The target is the NADH-ubiquinone oxidoreductase 10.5 kDa subunit from Neurospora crassa.

Target sequence: MSGRFAFNKGLKEVRFLFCQTGEHSAATRSFLLRNYPAMKKDNPATPILIRDASGTLPKVYARFEFGKEKSQSLEGLSDQQIEETVSSLVKNNS

Starting minibinder sequence: LRRYTLREMRLMLKELGPEALIANVIVAMMKYRKLDPDDDEYRKKMLKKFRKMSDKELIKTLKKMRKYYRKKYGEEDDEDQ

This is the structural model for those sequences.
Amino acid sequence: MSGRFAFNKGLKEVRFLFCQTGEHSAATRSFLLRNYPAMKKDNPATPILIRDASGTLPKVYARFEFGKEKSQSLEGLSDQQIEETVSSLVKNNS
Amino acid sequence: LRRYTLREMRLMLKELGPEALIANVIVAMMKYRKLDPDDDEYRKKMLKKFRKMSDKELIKTLKKMRKYYRKKYGEEDDEDQ
């Protein structure tokens, strides 16, 4: 519905890193499978990039206007914690 | 740049749909052409354009960019298995 994934106006890019086969990334993969359509629907102009890299621990980056970038580890987080972390990251500009 | 293996491209199309792949292709194009990554007008125009492309056309485009970046930047990551 409205507001669940409303990105900050200055947010230019979201990037998810994870390992496709790693157990440490399983929750992140599950989060993306469930929520990517809603995030894209709510923010059709903002790229949401997905990168699978061998040996990469799960992490989310948010790039804002003026070259500012923030990131958070998603390692060890549950699906609910990942949702909260991503929501906080994409809604906050520093 | 380890942009995307063929497995990653298939995952995006199969599980997440073409919107994920389109977004990644546009960002790759903007980097390749050294465009301002914050150019919202360009990104919106390209998004509209690429939404009309078939899945095959999108994959060909991304593979071409992956090949180019691998050659240019010396990246060796290839999980095309």

All structures and binding outcomes here are computed predictions, not assay results.

The first variant changed Asp40 to Asn, removing a charge from the binder's third helix. The starting design had no reliable placement on the target, so Asp40 had no assignable partners. The prediction stayed about level, and the start remained the incumbent, the best design so far.

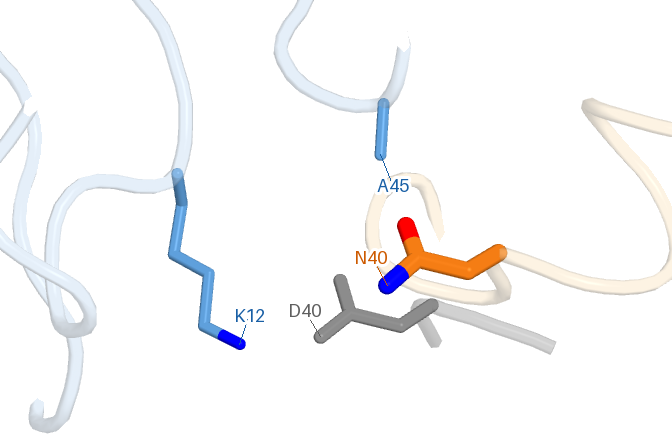
Asp40 to Asn, with the old side chain gray, the new one orange, and target Lys12 and Ala45 blue. Only one of the repeated predictions is pictured each time, with dashes for its possible hydrogen bonds; only those that persist from model to model count as bonds in the text.

Glu8 to Gln neutralized a first-helix residue whose contacts were likewise unknown. This variant fared as poorly as the start and found no definite position.

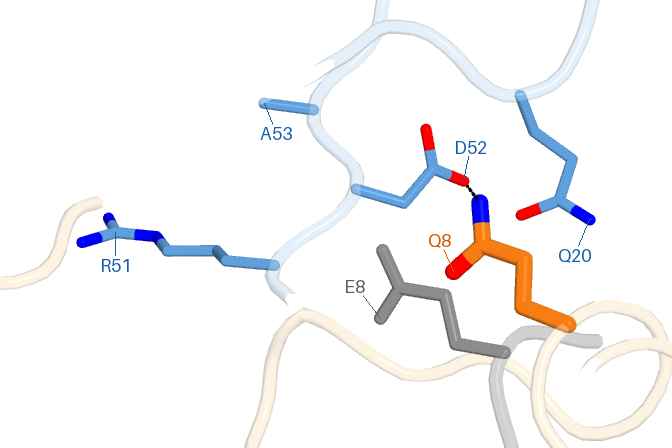
Glu8 to Gln, with target Gln20, Arg51 and Asp52.

Ala20 to Leu and Val27 to Tyr enlarged two second-helix side chains, neither with established partners. The prediction was no better, and the added bulk left the binding mode unresolved.

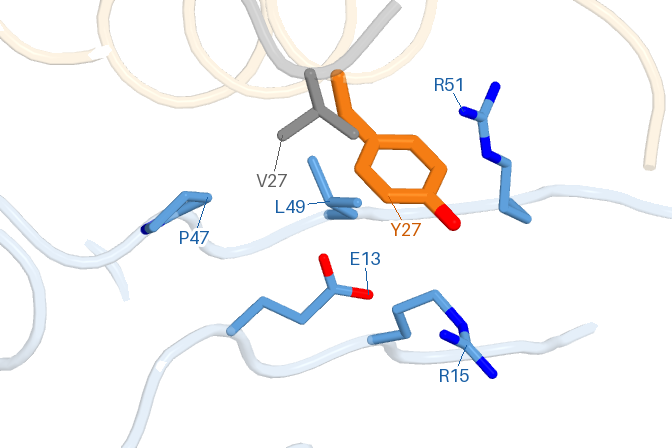
Val27 to Tyr, with target Glu13, Pro47 and Leu49.

Leu1 to Met, at the binder's amino terminus, was paired with Ala20 to Ser, again without known contacts. The pair came out neither ahead nor behind, and docking remained uncertain.

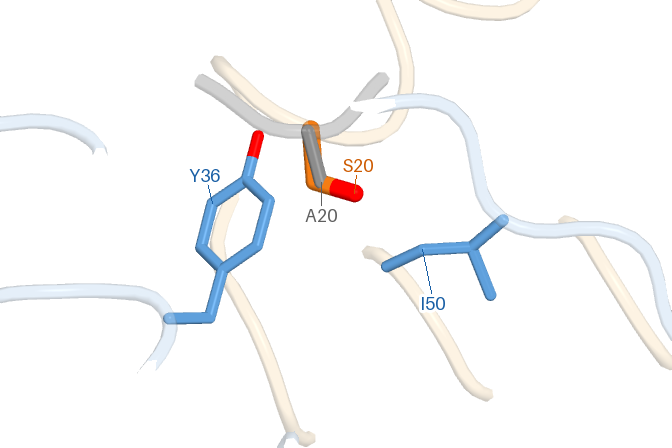
Ala20 to Ser, with target Tyr36 and Ile50.

Glu8 to Lys reversed a charge in the first helix, while Arg43 to Phe put an aromatic ring in the third. The prediction remained equally poor, with no dependable interface to interpret.

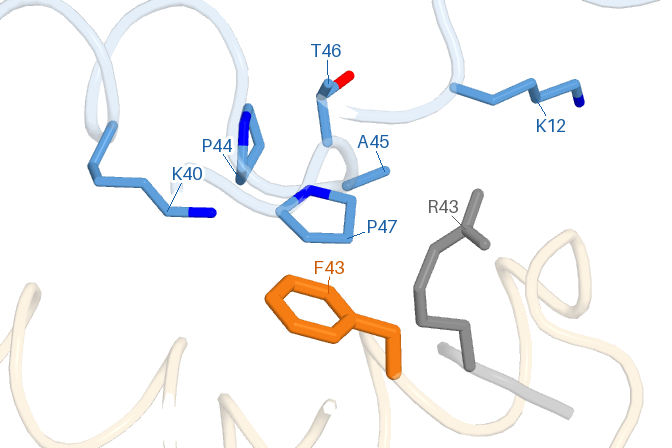
Arg43 to Phe, with target Lys40, Pro44 and Pro47.

Leu11 to Glu made a hydrophobic first-helix position acidic. This too had no predicted effect, and the start was still the incumbent.

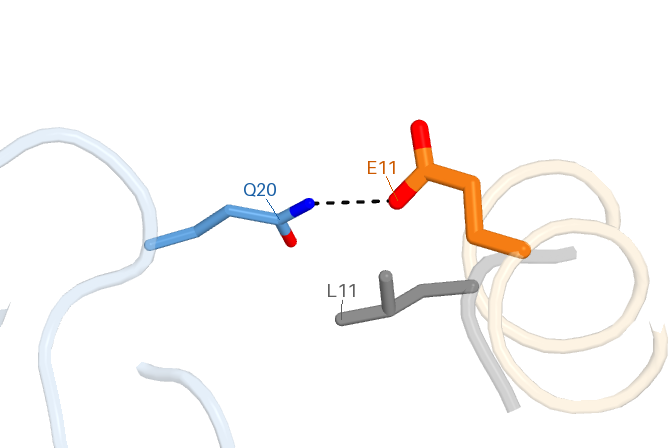
Leu11 to Glu, with target Gln20.

Ala23 to Glu replaced a methyl group in the second helix of the still unplaced binder with a longer, acidic side chain. The variant came out ahead in the prediction and became the incumbent. The binder now had a defined position, where Glu23 formed a salt bridge with target Lys40, rested against target Pro47 and hydrogen-bonded to the backbone of target Ile48. These interactions probably supplied a missing anchor.

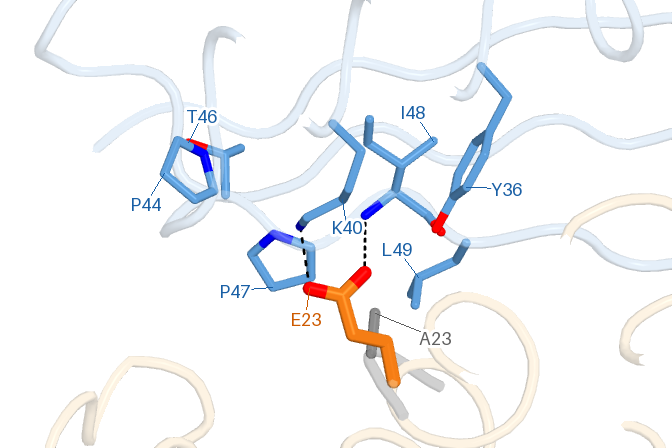
Ala23 to Glu, with target Lys40, Pro47 and Ile48.

On that background, Ala20 to Ser was combined with Asn24 to Glu, both in the second helix. Ala20 had touched target Tyr36, while Asn24 had lain against target Leu49 and hydrogen-bonded to the backbone of target Ile50. The predicted effect was negative. The binder lost its clear placement, though this variant alone could not show which mutation was responsible.

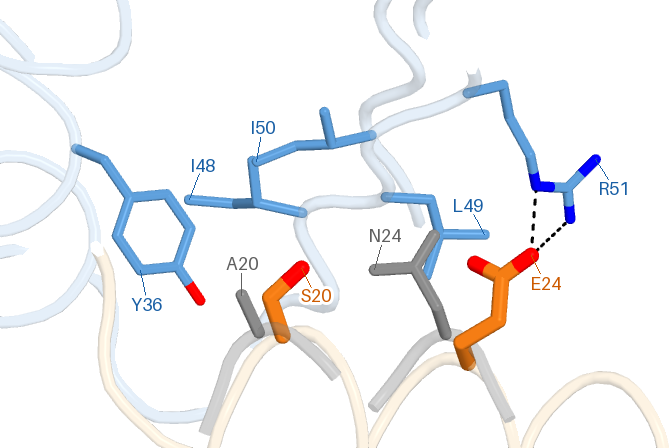
Ala20 to Ser and Asn24 to Glu, with target Tyr36, Leu49 and Ile50.

Glu8 to Gln was tried again, now that Glu8 contacted target Asp52, bonding to its backbone despite their like charges. The variant tied with the incumbent and was not kept. Gln8 still touched Asp52 but lacked the hydrogen bond, so relief from repulsion may have offset that loss.

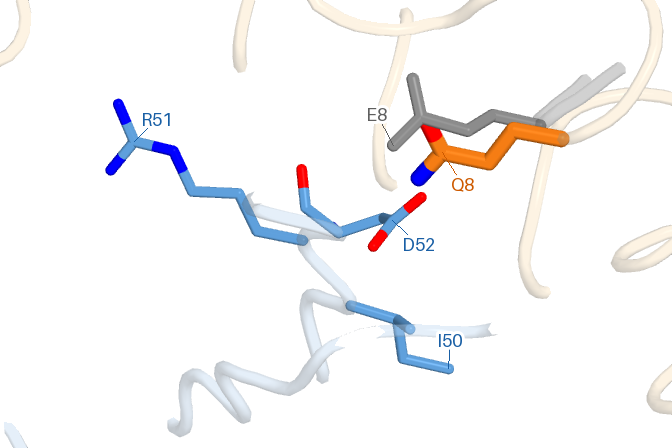
Glu8 to Gln, with target Ile50, Arg51 and Asp52.

Next came Asn24 to Glu alone, altering the residue that met target Leu49 and the Ile50 backbone. It came out behind, with no trustworthy docking, so this mutation sufficed to do harm. An amide can both donate and accept hydrogen bonds, and probably suited this target strand better than a longer carboxylate that can only accept.

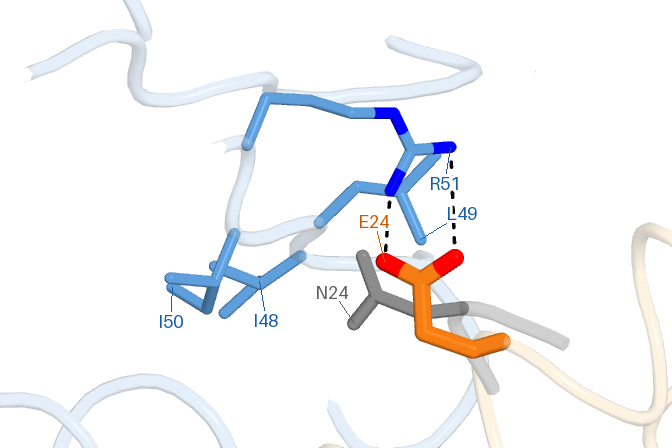
Asn24 to Glu, with target Ile48, Leu49 and Ile50.

Glu8 to His and Leu11 to Gln changed first-helix residues that had touched target Asp52 and Gln20, respectively. The predicted effect was roughly neutral, and the incumbent stayed. His8 now met target Gln20, Gln11 had no stable partner, and the binder's opening loop gained backbone hydrogen bonds. Either Leu11 had contributed little or the new contacts compensated.

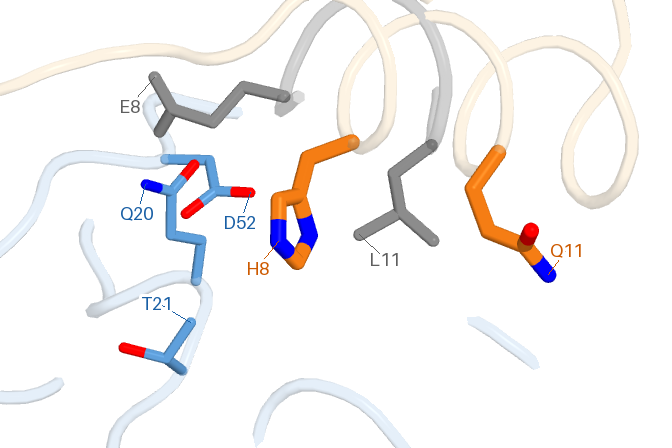
Glu8 to His and Leu11 to Gln, with target Gln20, Thr21 and Asp52, and the old binder superimposed on the new pose.

Val27 to Met lengthened a second-helix side chain lying against target Pro47 and Leu49. The prediction hardly moved, and valine was retained. Methionine reached the same residues, suggesting that this patch accepted either hydrophobic side chain.

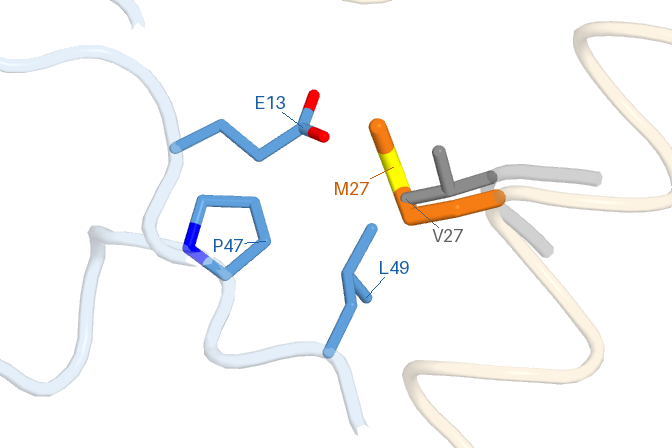
Val27 to Met, with target Glu13, Pro47 and Leu49.

Arg2 to Ile and Pro37 to Tyr altered two binder loops. Arg2 had bonded through its backbone to the similarly charged target Arg51, and Pro37 had grazed target Arg63. The variant finished about even and was set aside. Ile2 had no lasting contact, while Tyr37 lay against target Ala45 and Pro47. That gain may have been cancelled by losses elsewhere, including the bond from binder Glu23 to target Ile48.

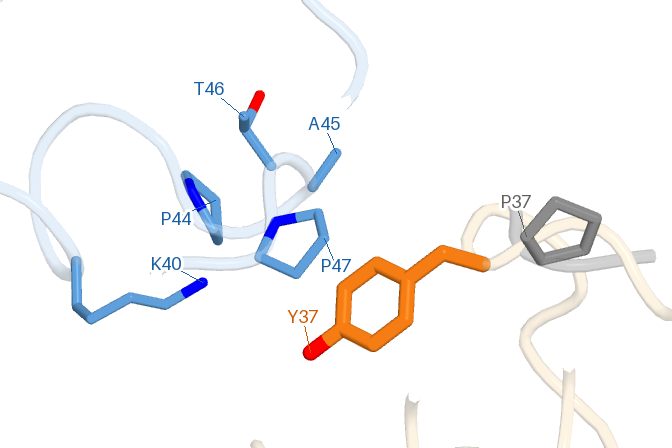
Pro37 to Tyr, with target Ala45 and Pro47, and the old binder superimposed on the new pose.

Glu23 to Met exchanged the acid that engaged target Lys40, Pro47 and Ile48 for an uncharged side chain of similar size. The predicted effect was negative, and the binder could no longer be placed reliably. Since neither alanine nor methionine held it in position, the carboxylate probably mattered more than length.

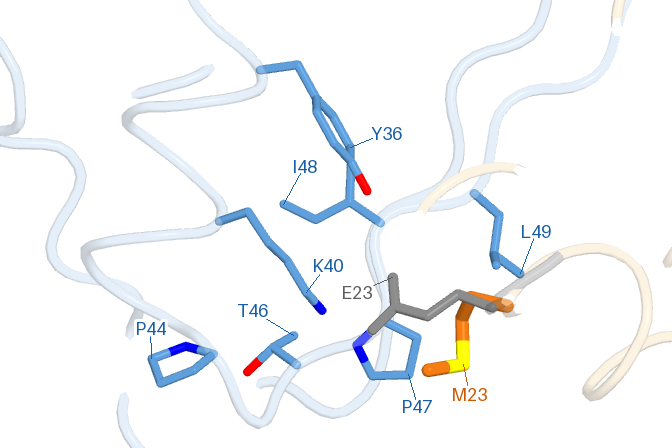
Glu23 to Met, with target Lys40, Pro47 and Ile48.

Leu11 to Trp and Glu15 to Met came together in the first helix, where Leu11 had touched target Gln20 and Glu15 target Leu33. The pair came out ahead, and both mutations were carried forward. Trp11 spread across target Phe18, Gln20, Arg29 and Ile50, while Met15 stayed against Leu33. The broad ring plausibly buried more surface, and methionine may have suited a leucine neighbor better, but their contributions were not separated here.

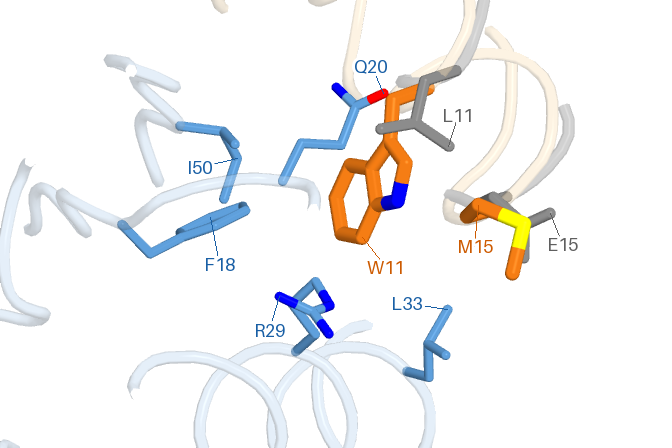
Leu11 to Trp and Glu15 to Met, with target Phe18, Gln20, Arg29, Leu33 and Ile50.

Trp11 to Thr put a small polar residue in place of the ring covering that patch. This variant fell behind in the prediction. Thr11 reached only target Gln20, and the binder shifted. Because binder Met15 was still present, the loss supported a role for the tryptophan itself, probably through its wide packing surface.

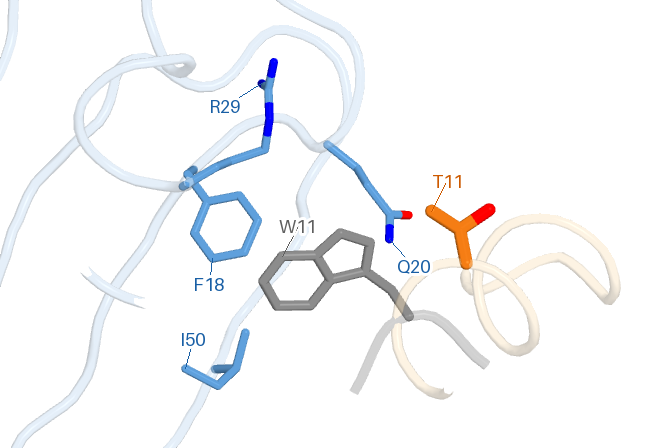
Trp11 to Thr, with target Phe18, Gln20, Arg29 and Ile50.

Arg3 to Phe changed an opening-loop residue whose backbone had hydrogen-bonded to target Arg51. The predicted effect was positive, making this the incumbent. Phe3 only brushed Arg51, so the contacts did not explain the gain, although removing a positive charge near that arginine may have helped.

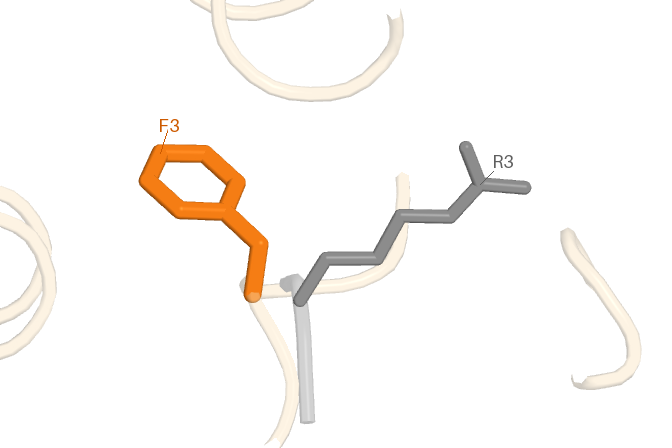
Arg3 to Phe, with no target residue near enough to be drawn.

Glu8 to Gly was combined with Asn24 to Glu. In the incumbent, Glu8 had a salt bridge to target Arg51 and a bond to the Asp52 backbone, while Asn24 bonded to the backbones of target Ile48 and Ile50. The variant came out far behind in the prediction. Gly8 made only glancing contacts, and Glu24 gained a salt bridge to target Arg51 but lost the Ile48 bond. Glutamate at position 24 had already been unfavorable alone, and glycine may have added to the cost by shedding contacts and loosening the first helix.

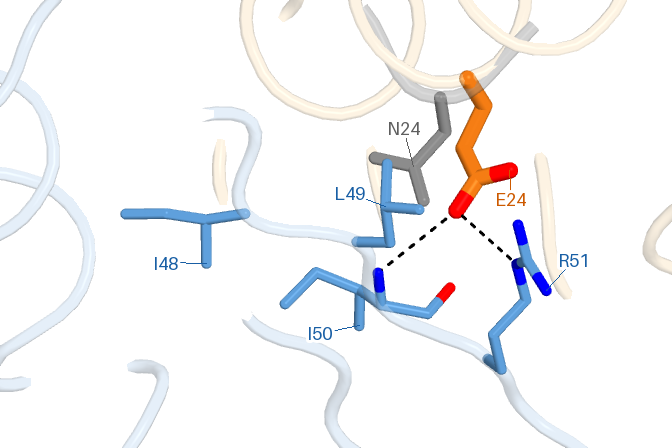
Asn24 to Glu, with target Ile48, Leu49, Ile50 and Arg51.

The best design overall carried Arg3 to Phe, Leu11 to Trp, Glu15 to Met and Ala23 to Glu. It came out far ahead of the start in the prediction, with an interface modelled at moderate confidence.

Final sequence: LRFYTLREMRWMLKMLGPEALIENVIVAMMKYRKLDPDDDEYRKKMLKKFRKMSDKELIKTLKKMRKYYRKKYGEEDDEDQ

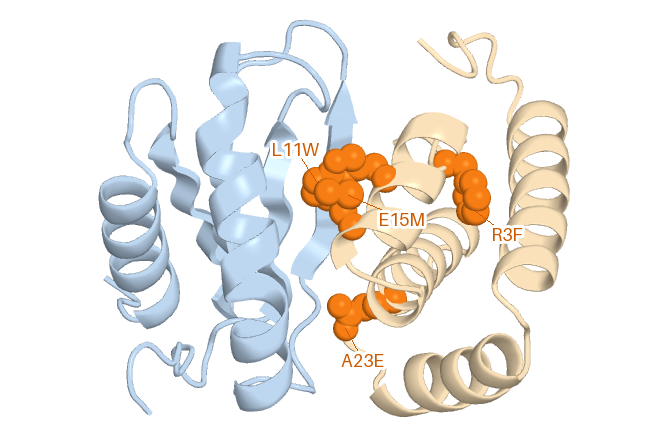
The final complex, with the target pale blue, the binder pale orange and side chains that differ from the start as orange spheres.

Against this target, the predictions favored a binder with two polar anchors along the target strand around Ile48 and Ile50. One was an acid at binder position 23, also reaching target Lys40, and the other a short amide at position 24, bonding to the strand's backbone. They also favored a large aromatic at position 11, covering target Phe18, Gln20, Arg29 and Ile50.

Nonpolar binder residues surrounded these anchors: Met15 and Leu16 against target Leu33, Ala20 against target Tyr36, and valine or methionine at position 27 against target Pro47 and Leu49. Phenylalanine was preferred to arginine at binder position 3 for unclear reasons, and position 8 tolerated glutamine. The choices to avoid, by these predictions, were alanine or methionine at 23, threonine in place of tryptophan at 11, and glutamate at 24, even where it offered a new salt bridge.